Mutating a minibinder against acyl carrier protein

The target is a bacterial acyl carrier protein.

Target sequence: MAVFEDVRDVVVEQLSVDADAVKLDSKIVEDLGADSLDVVELIMALEDKFDVEIPDSDAEKLLTIKDVVDYIEKL

Starting binder sequence: SLASLVRIQFKSVLDELDPEDFPELRRRLEDLLDELEDLLKNRRRYRNRERAREQIRKVIREIREVERIIERLRRRRRRRHR

Folding the sequences together gives this model.
């Protein structure tokens, strides 16, 4: 099961974006239009989906979809 | 931190509110931002993390509602605040 597809599903649901807009190089704020509250909700949704904890120091460094996928794959 | 990012974003919103015109709205938003910050700082320490996340989502919805009210009030005035 590809982690990217699971991340994309979460992002589509949380940010109400088209799945086609979500690529590995997509920037969560600049390209996908997330604001700070959206990022908070996205981080929590990722924690729920993958049953992990994402510390704030790590969360603030997750700027692209690739950053998120890479982070989850290293756990 | 995530809490810092939220506070920075809403600082300009708070600065544009006239404190004499809408004191309860300002206080409501400030209280919600304080509550959100506390929840975010402590979310990993809660026994029931699902409940903590649901409370965070609830507070976010309330912040969004206050945000919408502010936007409506600014449109009705037809002038930009400094």
């Amino acid at each position: 099961m590809a982690v990217f597809e699971d991340v994309r599903d979460v992002v589509v649901e949380q940010l109400s974006v088209d799945a086609d807009a979500v690529k590995l190089d997509s920037k969560i704020v600049e390209d996908l239009g997330a604001d700070s509250l959206d990022v908070v909700e996205l981080i929590m949704a990722l924690e729920d989906k993958f049953d992990v904890e994402i510390p704030d120091s790590d969360a603030e460094k997750l700027l692209t979809i690739k950053d998120v996928v890479d982070y989850i794959e290293k756990l | 931190s995530l809490a810092s990012l939220v506070r920075i974003q809403f600082k300009s919103v708070l600065d544009e509110l006239d404190p004499e015109d809408f004191p309860e709205l300002r206080r409501r938003l400030e209280d919600l931002l304080d509550e959100l910050e506390d929840l975010l700082k402590n979310r990993r320490r809660y026994r029931n993390r699902e409940r903590a996340r649901e409370q965070i989502r609830k507070v976010i919805r309330e912040i969004r509602e206050v945000e919408r009210i502010i936007e409506r009030l600014r449109r009705r005035r037809r002038r930009r605040h400094r």

All structures and binding changes here come from a model's prediction of each variant's interface, not from measurement.

The first step, D38N+R43L+R44G in binder helix 2, leaves predicted binding about unchanged. Binder R43 gives up salt bridges to target E47 and D56, and binder R44 its bridge to target E53, while position 38 makes no lasting contact either way. A new bridge from binder R49 to target E47 may compensate. The starting design remains the parent sequence, which is replaced only when a step improves on it.

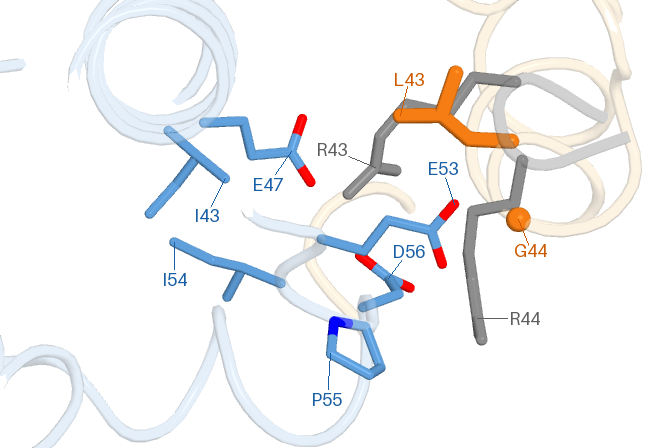
R43L+R44G near target E47, E53 and D56, with old side chains gray, new ones orange and target residues blue. Throughout, dashed lines are the polar contacts of just the one model drawn; a bond that most other predictions lack is treated as absent in the text.

L5T+V6A+I56S is computed to be neutral and is not kept. In binder helix 1, T5 moves against target S36, while the smaller A6 only grazes target S36 and L37. In helix 3, binder S56 still meets target M44, as the isoleucine does.

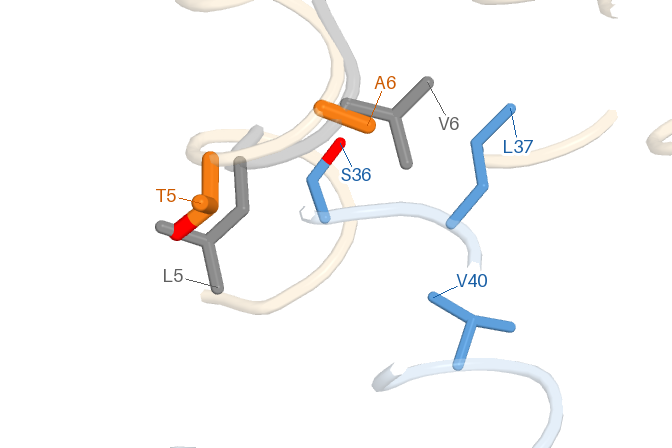
V6A+L5T beside target S36, L37 and V40.

L2Y+V6I+I60L is expected to reduce affinity sharply. Binder Y2 trades target A59 for V39, binder I6 keeps the valine's partners, and binder L60 no longer reaches target V40. Hydrogen bonds from binder S1 to target E60 and from binder Q9 to target D35 also disappear. The new shapes may shift how the helices sit, though no single mutation can be blamed.

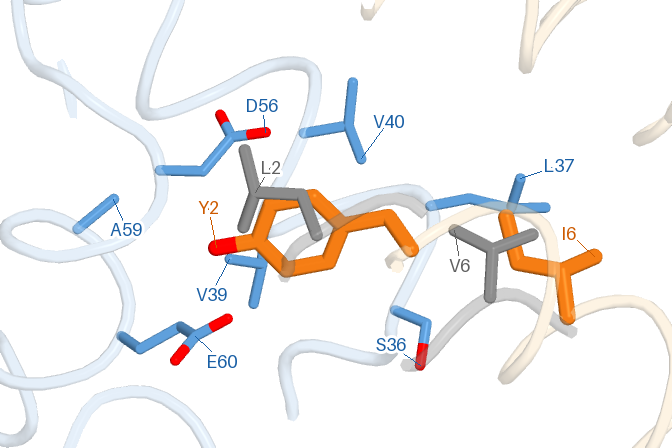
L2Y+V6I with target S36, L37, V39, V40 and A59.

With L5F, predicted binding stays about the same. Binder L5 only brushes target S36, whereas the phenylalanine lies across target V29, S36 and V39. Binder L2 loses its contact with target V40, which may offset the added packing. The parent sequence stands.

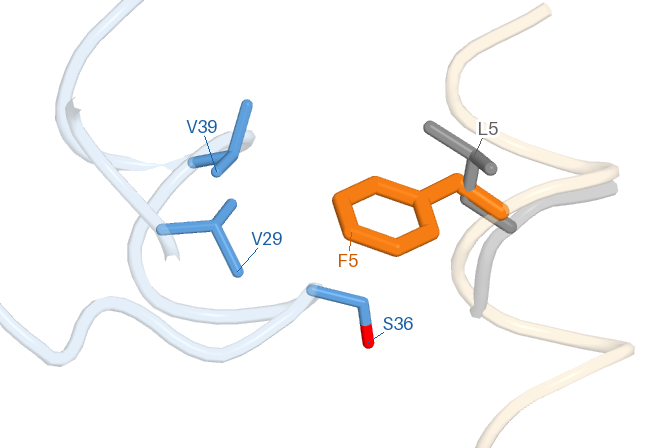
L5F beside target V29, S36 and V39.

V6F+F10G+R49V is computed to be strongly unfavorable. Binder F6 still touches target S36 and L37, but G10 has no side chain to replace the ring that rests on target L37. Binder V49 cannot form the arginine's salt bridge to target E53. Either loss could matter, as could glycine's tendency to destabilize a helix.

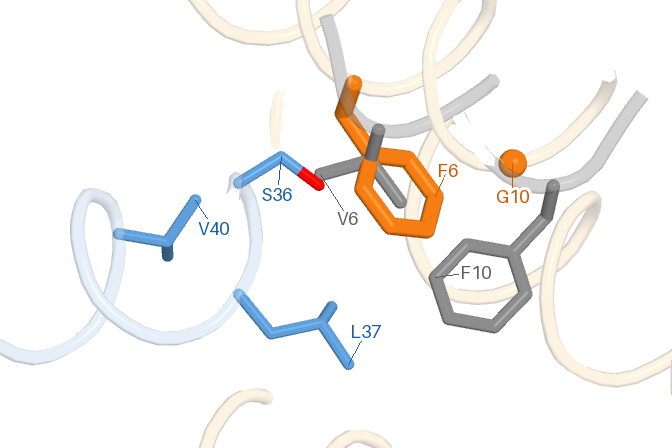
V6F+F10G with target S36, L37 and V40.

The I60H variant is expected to be a much weaker binder. Binder I60, in helix 3, nestles against target L37, V40 and E41. Histidine adds a hydrogen bond to target E41 but loses V40. This single mutation suggests that a polar contact is a poor exchange for a close hydrophobic fit here.

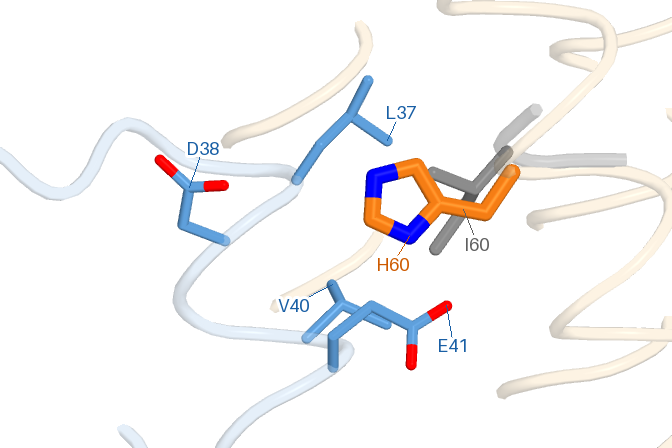
I60H among target L37, V40 and E41.

For R49S+I63V+R64F, the predicted effect is strongly negative. The model cannot place this variant reliably, so its contacts are unknown. In the parent sequence, binder R49 pairs with target E53, binder R64 pairs with target D35 and D38, and both I63 and R64 lean on target L37. Removing positive charges that face an acidic surface is a plausible cause.

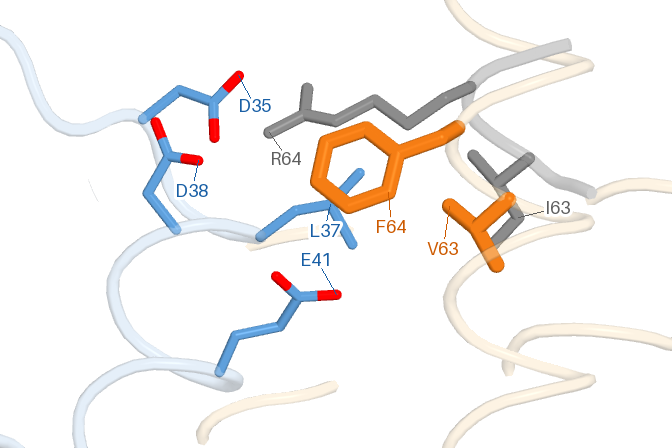
R64F+I63V with target D35, L37 and D38.

R53K is expected to enhance affinity. Like the arginine, this helix 3 lysine lies on target M44 and forms salt bridges with target E47 and D48, and it also packs against E47. The slimmer side chain may fit better between these acids, although the contacts differ little. R53K joins the parent sequence.

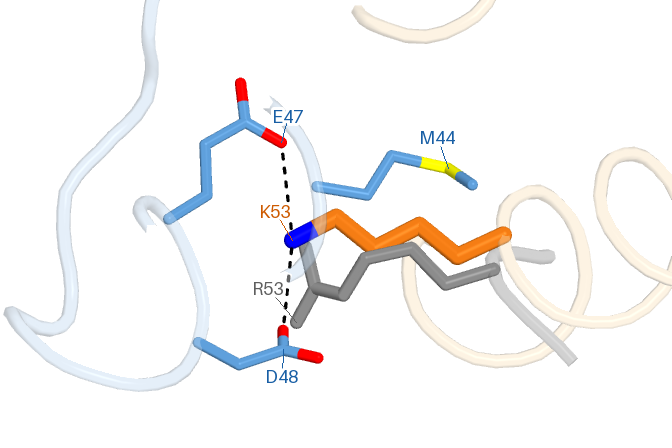
R53K beside target M44, E47 and D48.

F10H reduces predicted binding. Both rings touch target L37 from binder helix 1, so the partner stays the same. The likely difference is chemical, since histidine is more polar than phenylalanine and less suited to covering a leucine.

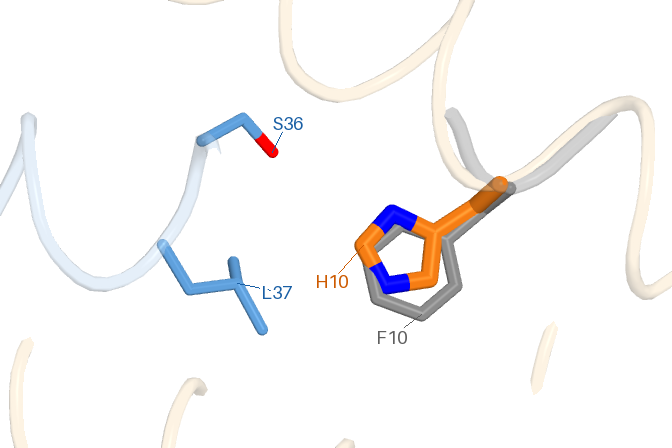
F10H beside target S36 and L37.

R57W is computed to be unfavorable. In binder helix 3, tryptophan keeps the arginine's contact with target M44 but cannot form its salt bridge to target D48. Binder K53, a helical turn away, also lets go of target E47. Charge pairing seems to be worth more here than a large hydrophobic surface.

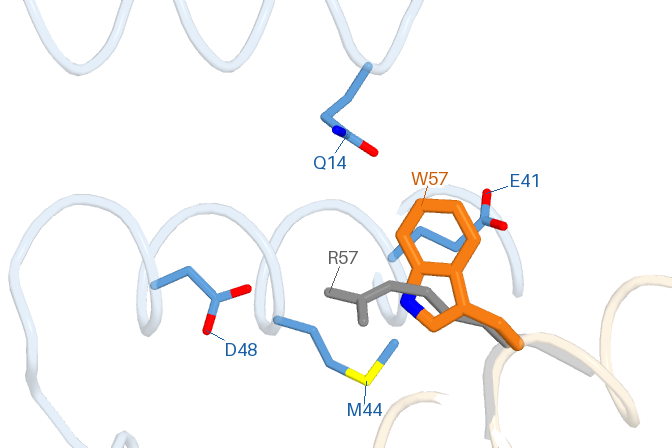
R57W with target E41, M44 and D48.

The predicted effect of K11Q is negligible. Neither lysine nor glutamine at this helix 1 position engages the target in a sustained way, which fits the outcome. The parent sequence stays as it is.

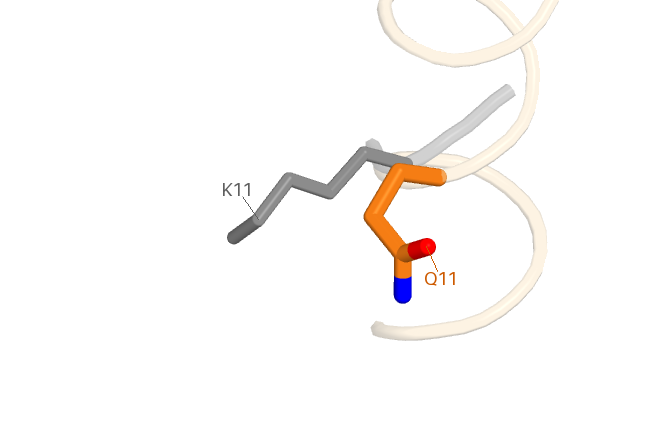
K11Q, with no target residue near enough to draw.

A3R+I60V+R64Y is expected to reduce affinity greatly. The model finds no dependable arrangement for the complex, so only the old contacts offer clues. Binder A3 just skims target D56, whereas I60 sits on target L37, V40 and E41, and binder R64 pairs with target D35 and D38. A smaller side chain at 60 and a lost charge at 64 may both contribute.

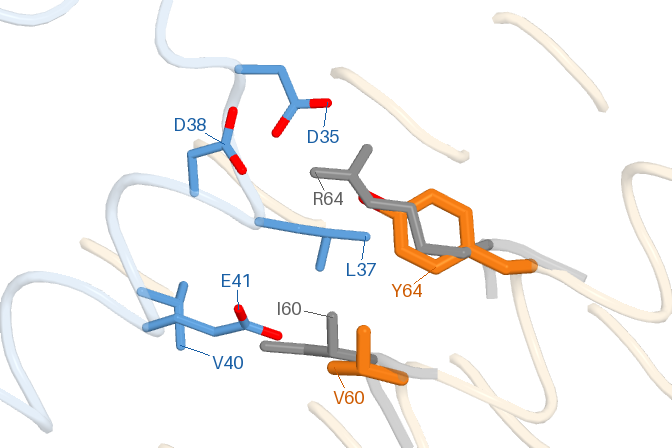
R64Y+I60V with target D35, L37, D38 and V40.

The K11Q+R43I+R44G variant is expected to be a stronger binder. None of the new residues holds a contact with the target. Binder R43 loses its bridge to target E47 and its hydrogen bond to the backbone of target I54, and binder R44 loses target E53. Binder R49 now pairs with both of these acids, which may make the helix 2 arginines dispensable.

The contacts do not explain the gain, however, because R49 does the same in the neutral first step. K11Q alone is also neutral, which points toward the helix 2 mutations or the combination without isolating a cause. All three mutations enter the parent sequence, alongside R53K.

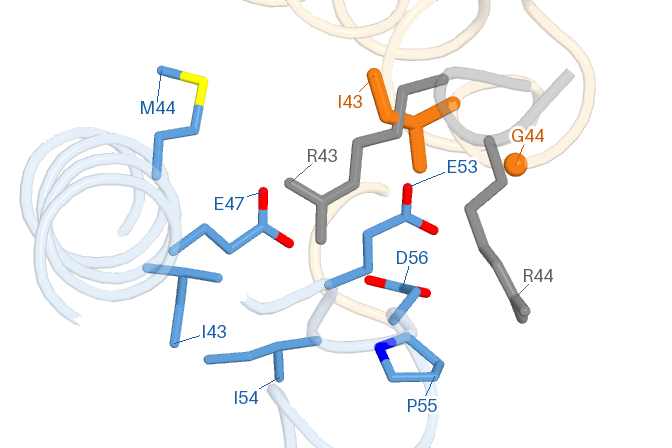
R43I+R44G near target E47, E53 and I54.

I60M+I63V+R64M is computed to be highly unfavorable. Binder M60 keeps target L37 and V40 but loses E41, and the shorter binder V63 falls away from target L37. Binder M64 still touches that leucine but has no charge for target D35 and D38. A new bridge from binder R57 to target E41 apparently cannot make up for these losses.

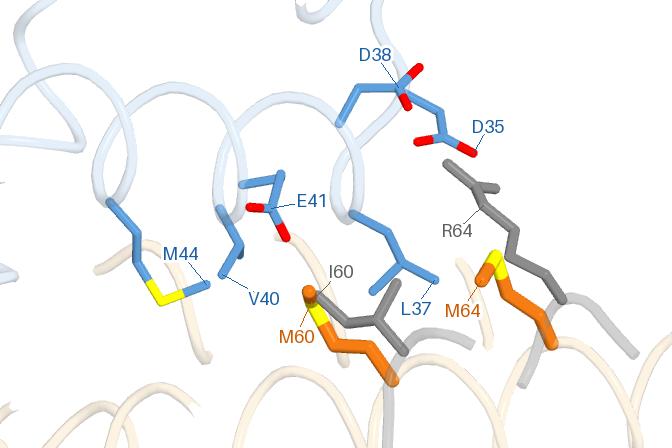
I60M+R64M with target D35, L37, D38, V40 and E41.

For V6S, the predicted effect is negative. Binder V6 rests on target S36 and L37, while serine offers only a hydrogen bond to S36, and binder L2 slips off target A59. Since alanine at position 6 is tolerated in an earlier combination, the cost may come more from polarity than from small size.

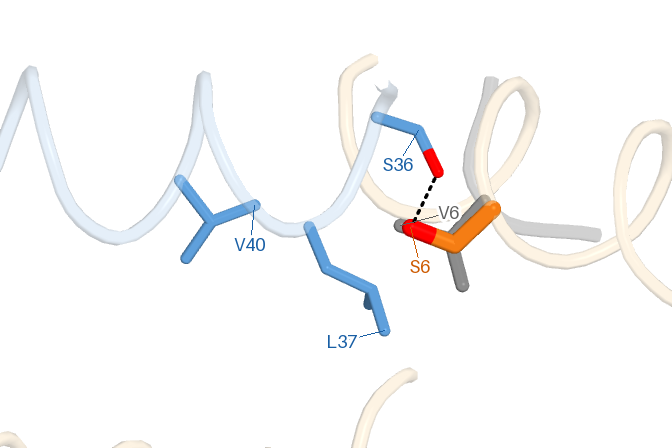
V6S beside target S36 and L37.

L5F, now made in the current parent sequence, leaves predicted binding essentially unchanged. The ring spreads over target V29, D35, S36 and V39, far beyond the leucine's reach, while binder L2 loses target A59. In both backgrounds, then, more contact at position 5 comes with less at position 2. The mutation is not kept.

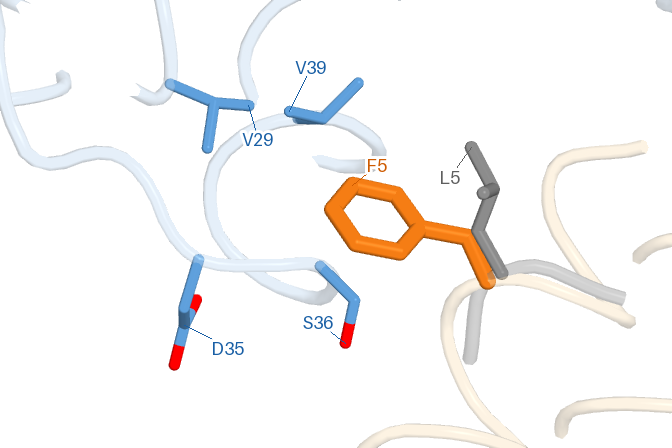
L5F with target V29, D35, S36 and V39.

Q9D+R49Y+L73V is expected to give a far weaker binder. Binder D9 still hydrogen bonds to target S36 but loses the glutamine's hold on target D35, whose like charge may repel it. Binder Y49 stays against target E47 and E53, with a hydrogen bond to E47 in place of the salt bridges. Binder position 73 is off the interface with either residue, so the altered charges are the likelier cause.

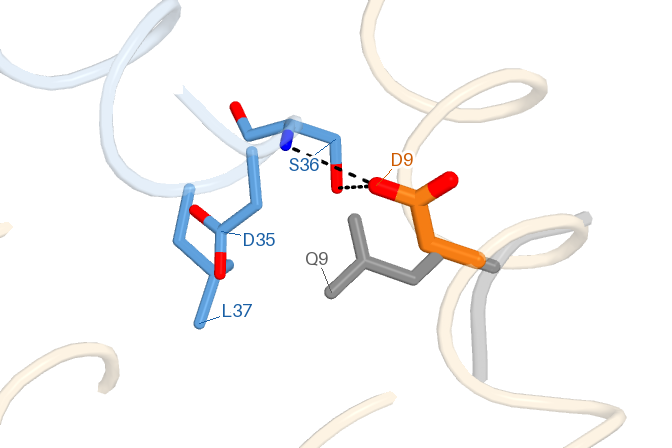
Q9D beside target D35, S36 and L37.

With S1A+Q9G+R64K, predicted binding is greatly reduced. Binder A1 keeps the backbone hydrogen bond to target E60, but G9 loses the glutamine's bonds to target D35 and S36, and binder L2 and V6 each lose some packing. Binder K64 pairs with target D38 and E41 instead of D35 and D38. Target D35 is thus left without either partner, which may explain much of the drop.

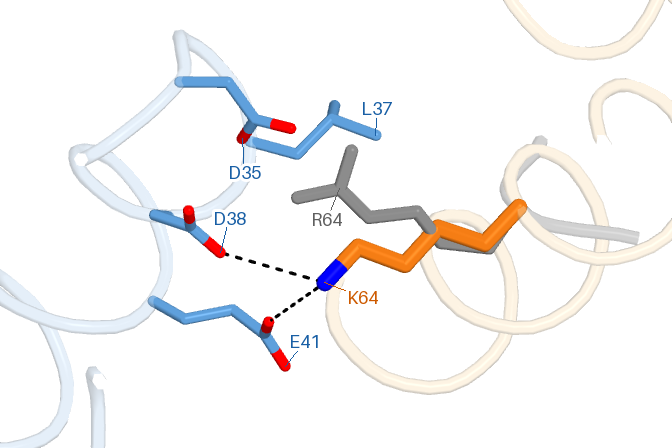
R64K with target D35, L37, D38 and E41.

R49K+E50L+I60T has a large negative predicted effect. Binder K49 holds target E53 but not E47, and binder T60 keeps target L37 while losing V40 and E41. E50L removes a binder acid from beside target D48, which should ease repulsion, but any benefit appears to be outweighed.

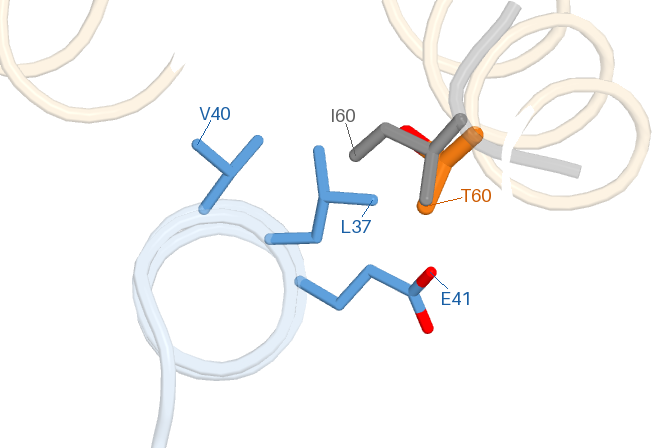
I60T among target L37, V40 and E41.

The best design overall carries K11Q+R43I+R44G+R53K. It is expected to be a stronger binder than the starting design, and its interface is predicted with confidence.

Final binder sequence: SLASLVRIQFQSVLDELDPEDFPELRRRLEDLLDELEDLLKNIGRYRNRERAKEQIRKVIREIREVERIIERLRRRRRRRHR

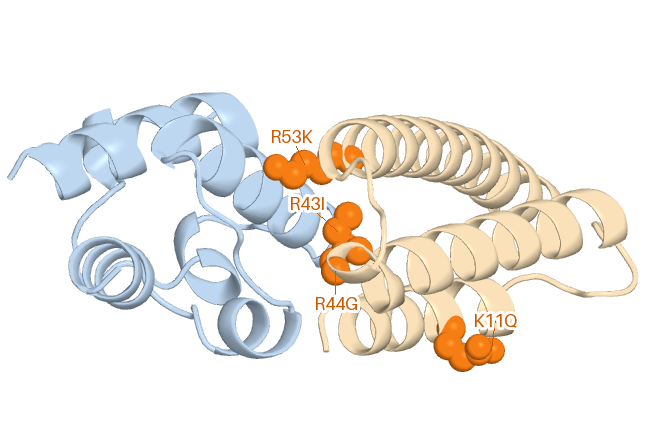
The final complex, with the target pale blue, the binder pale orange and side chains that differ from the start as orange spheres.

The predictions favor a binder that covers target L37, V40 and M44 with nonpolar side chains and meets the surrounding acids with positive charges. At the center, binder position 60 favors isoleucine: histidine alone is strongly unfavorable, as is every combination containing leucine, valine, methionine or threonine there. Binder V6 and F10 also cover target L37, and both are preferred to the polar replacements tried. Binder L2, L40, I56 and I63 complete the modelled hydrophobic face, though none is tested alone and serine at 56 is tolerated in one combination.

Around this face, the predictions favor lysine over arginine at binder position 53, facing target E47 and D48, and arginine over tryptophan at 57, facing target D48. They also support keeping binder Q9 for target D35 and S36, binder R49 for target E47 and E53, and binder R64 for target D35 and D38, although that evidence comes only from combined mutations. The binder's arginines at 43 and 44 can be given up, and a larger ring at 5 brings no predicted gain. The changes to avoid are polar side chains at binder positions 6, 10 and 60, and the loss of the positive charges that helix 3 presents to the target's acids.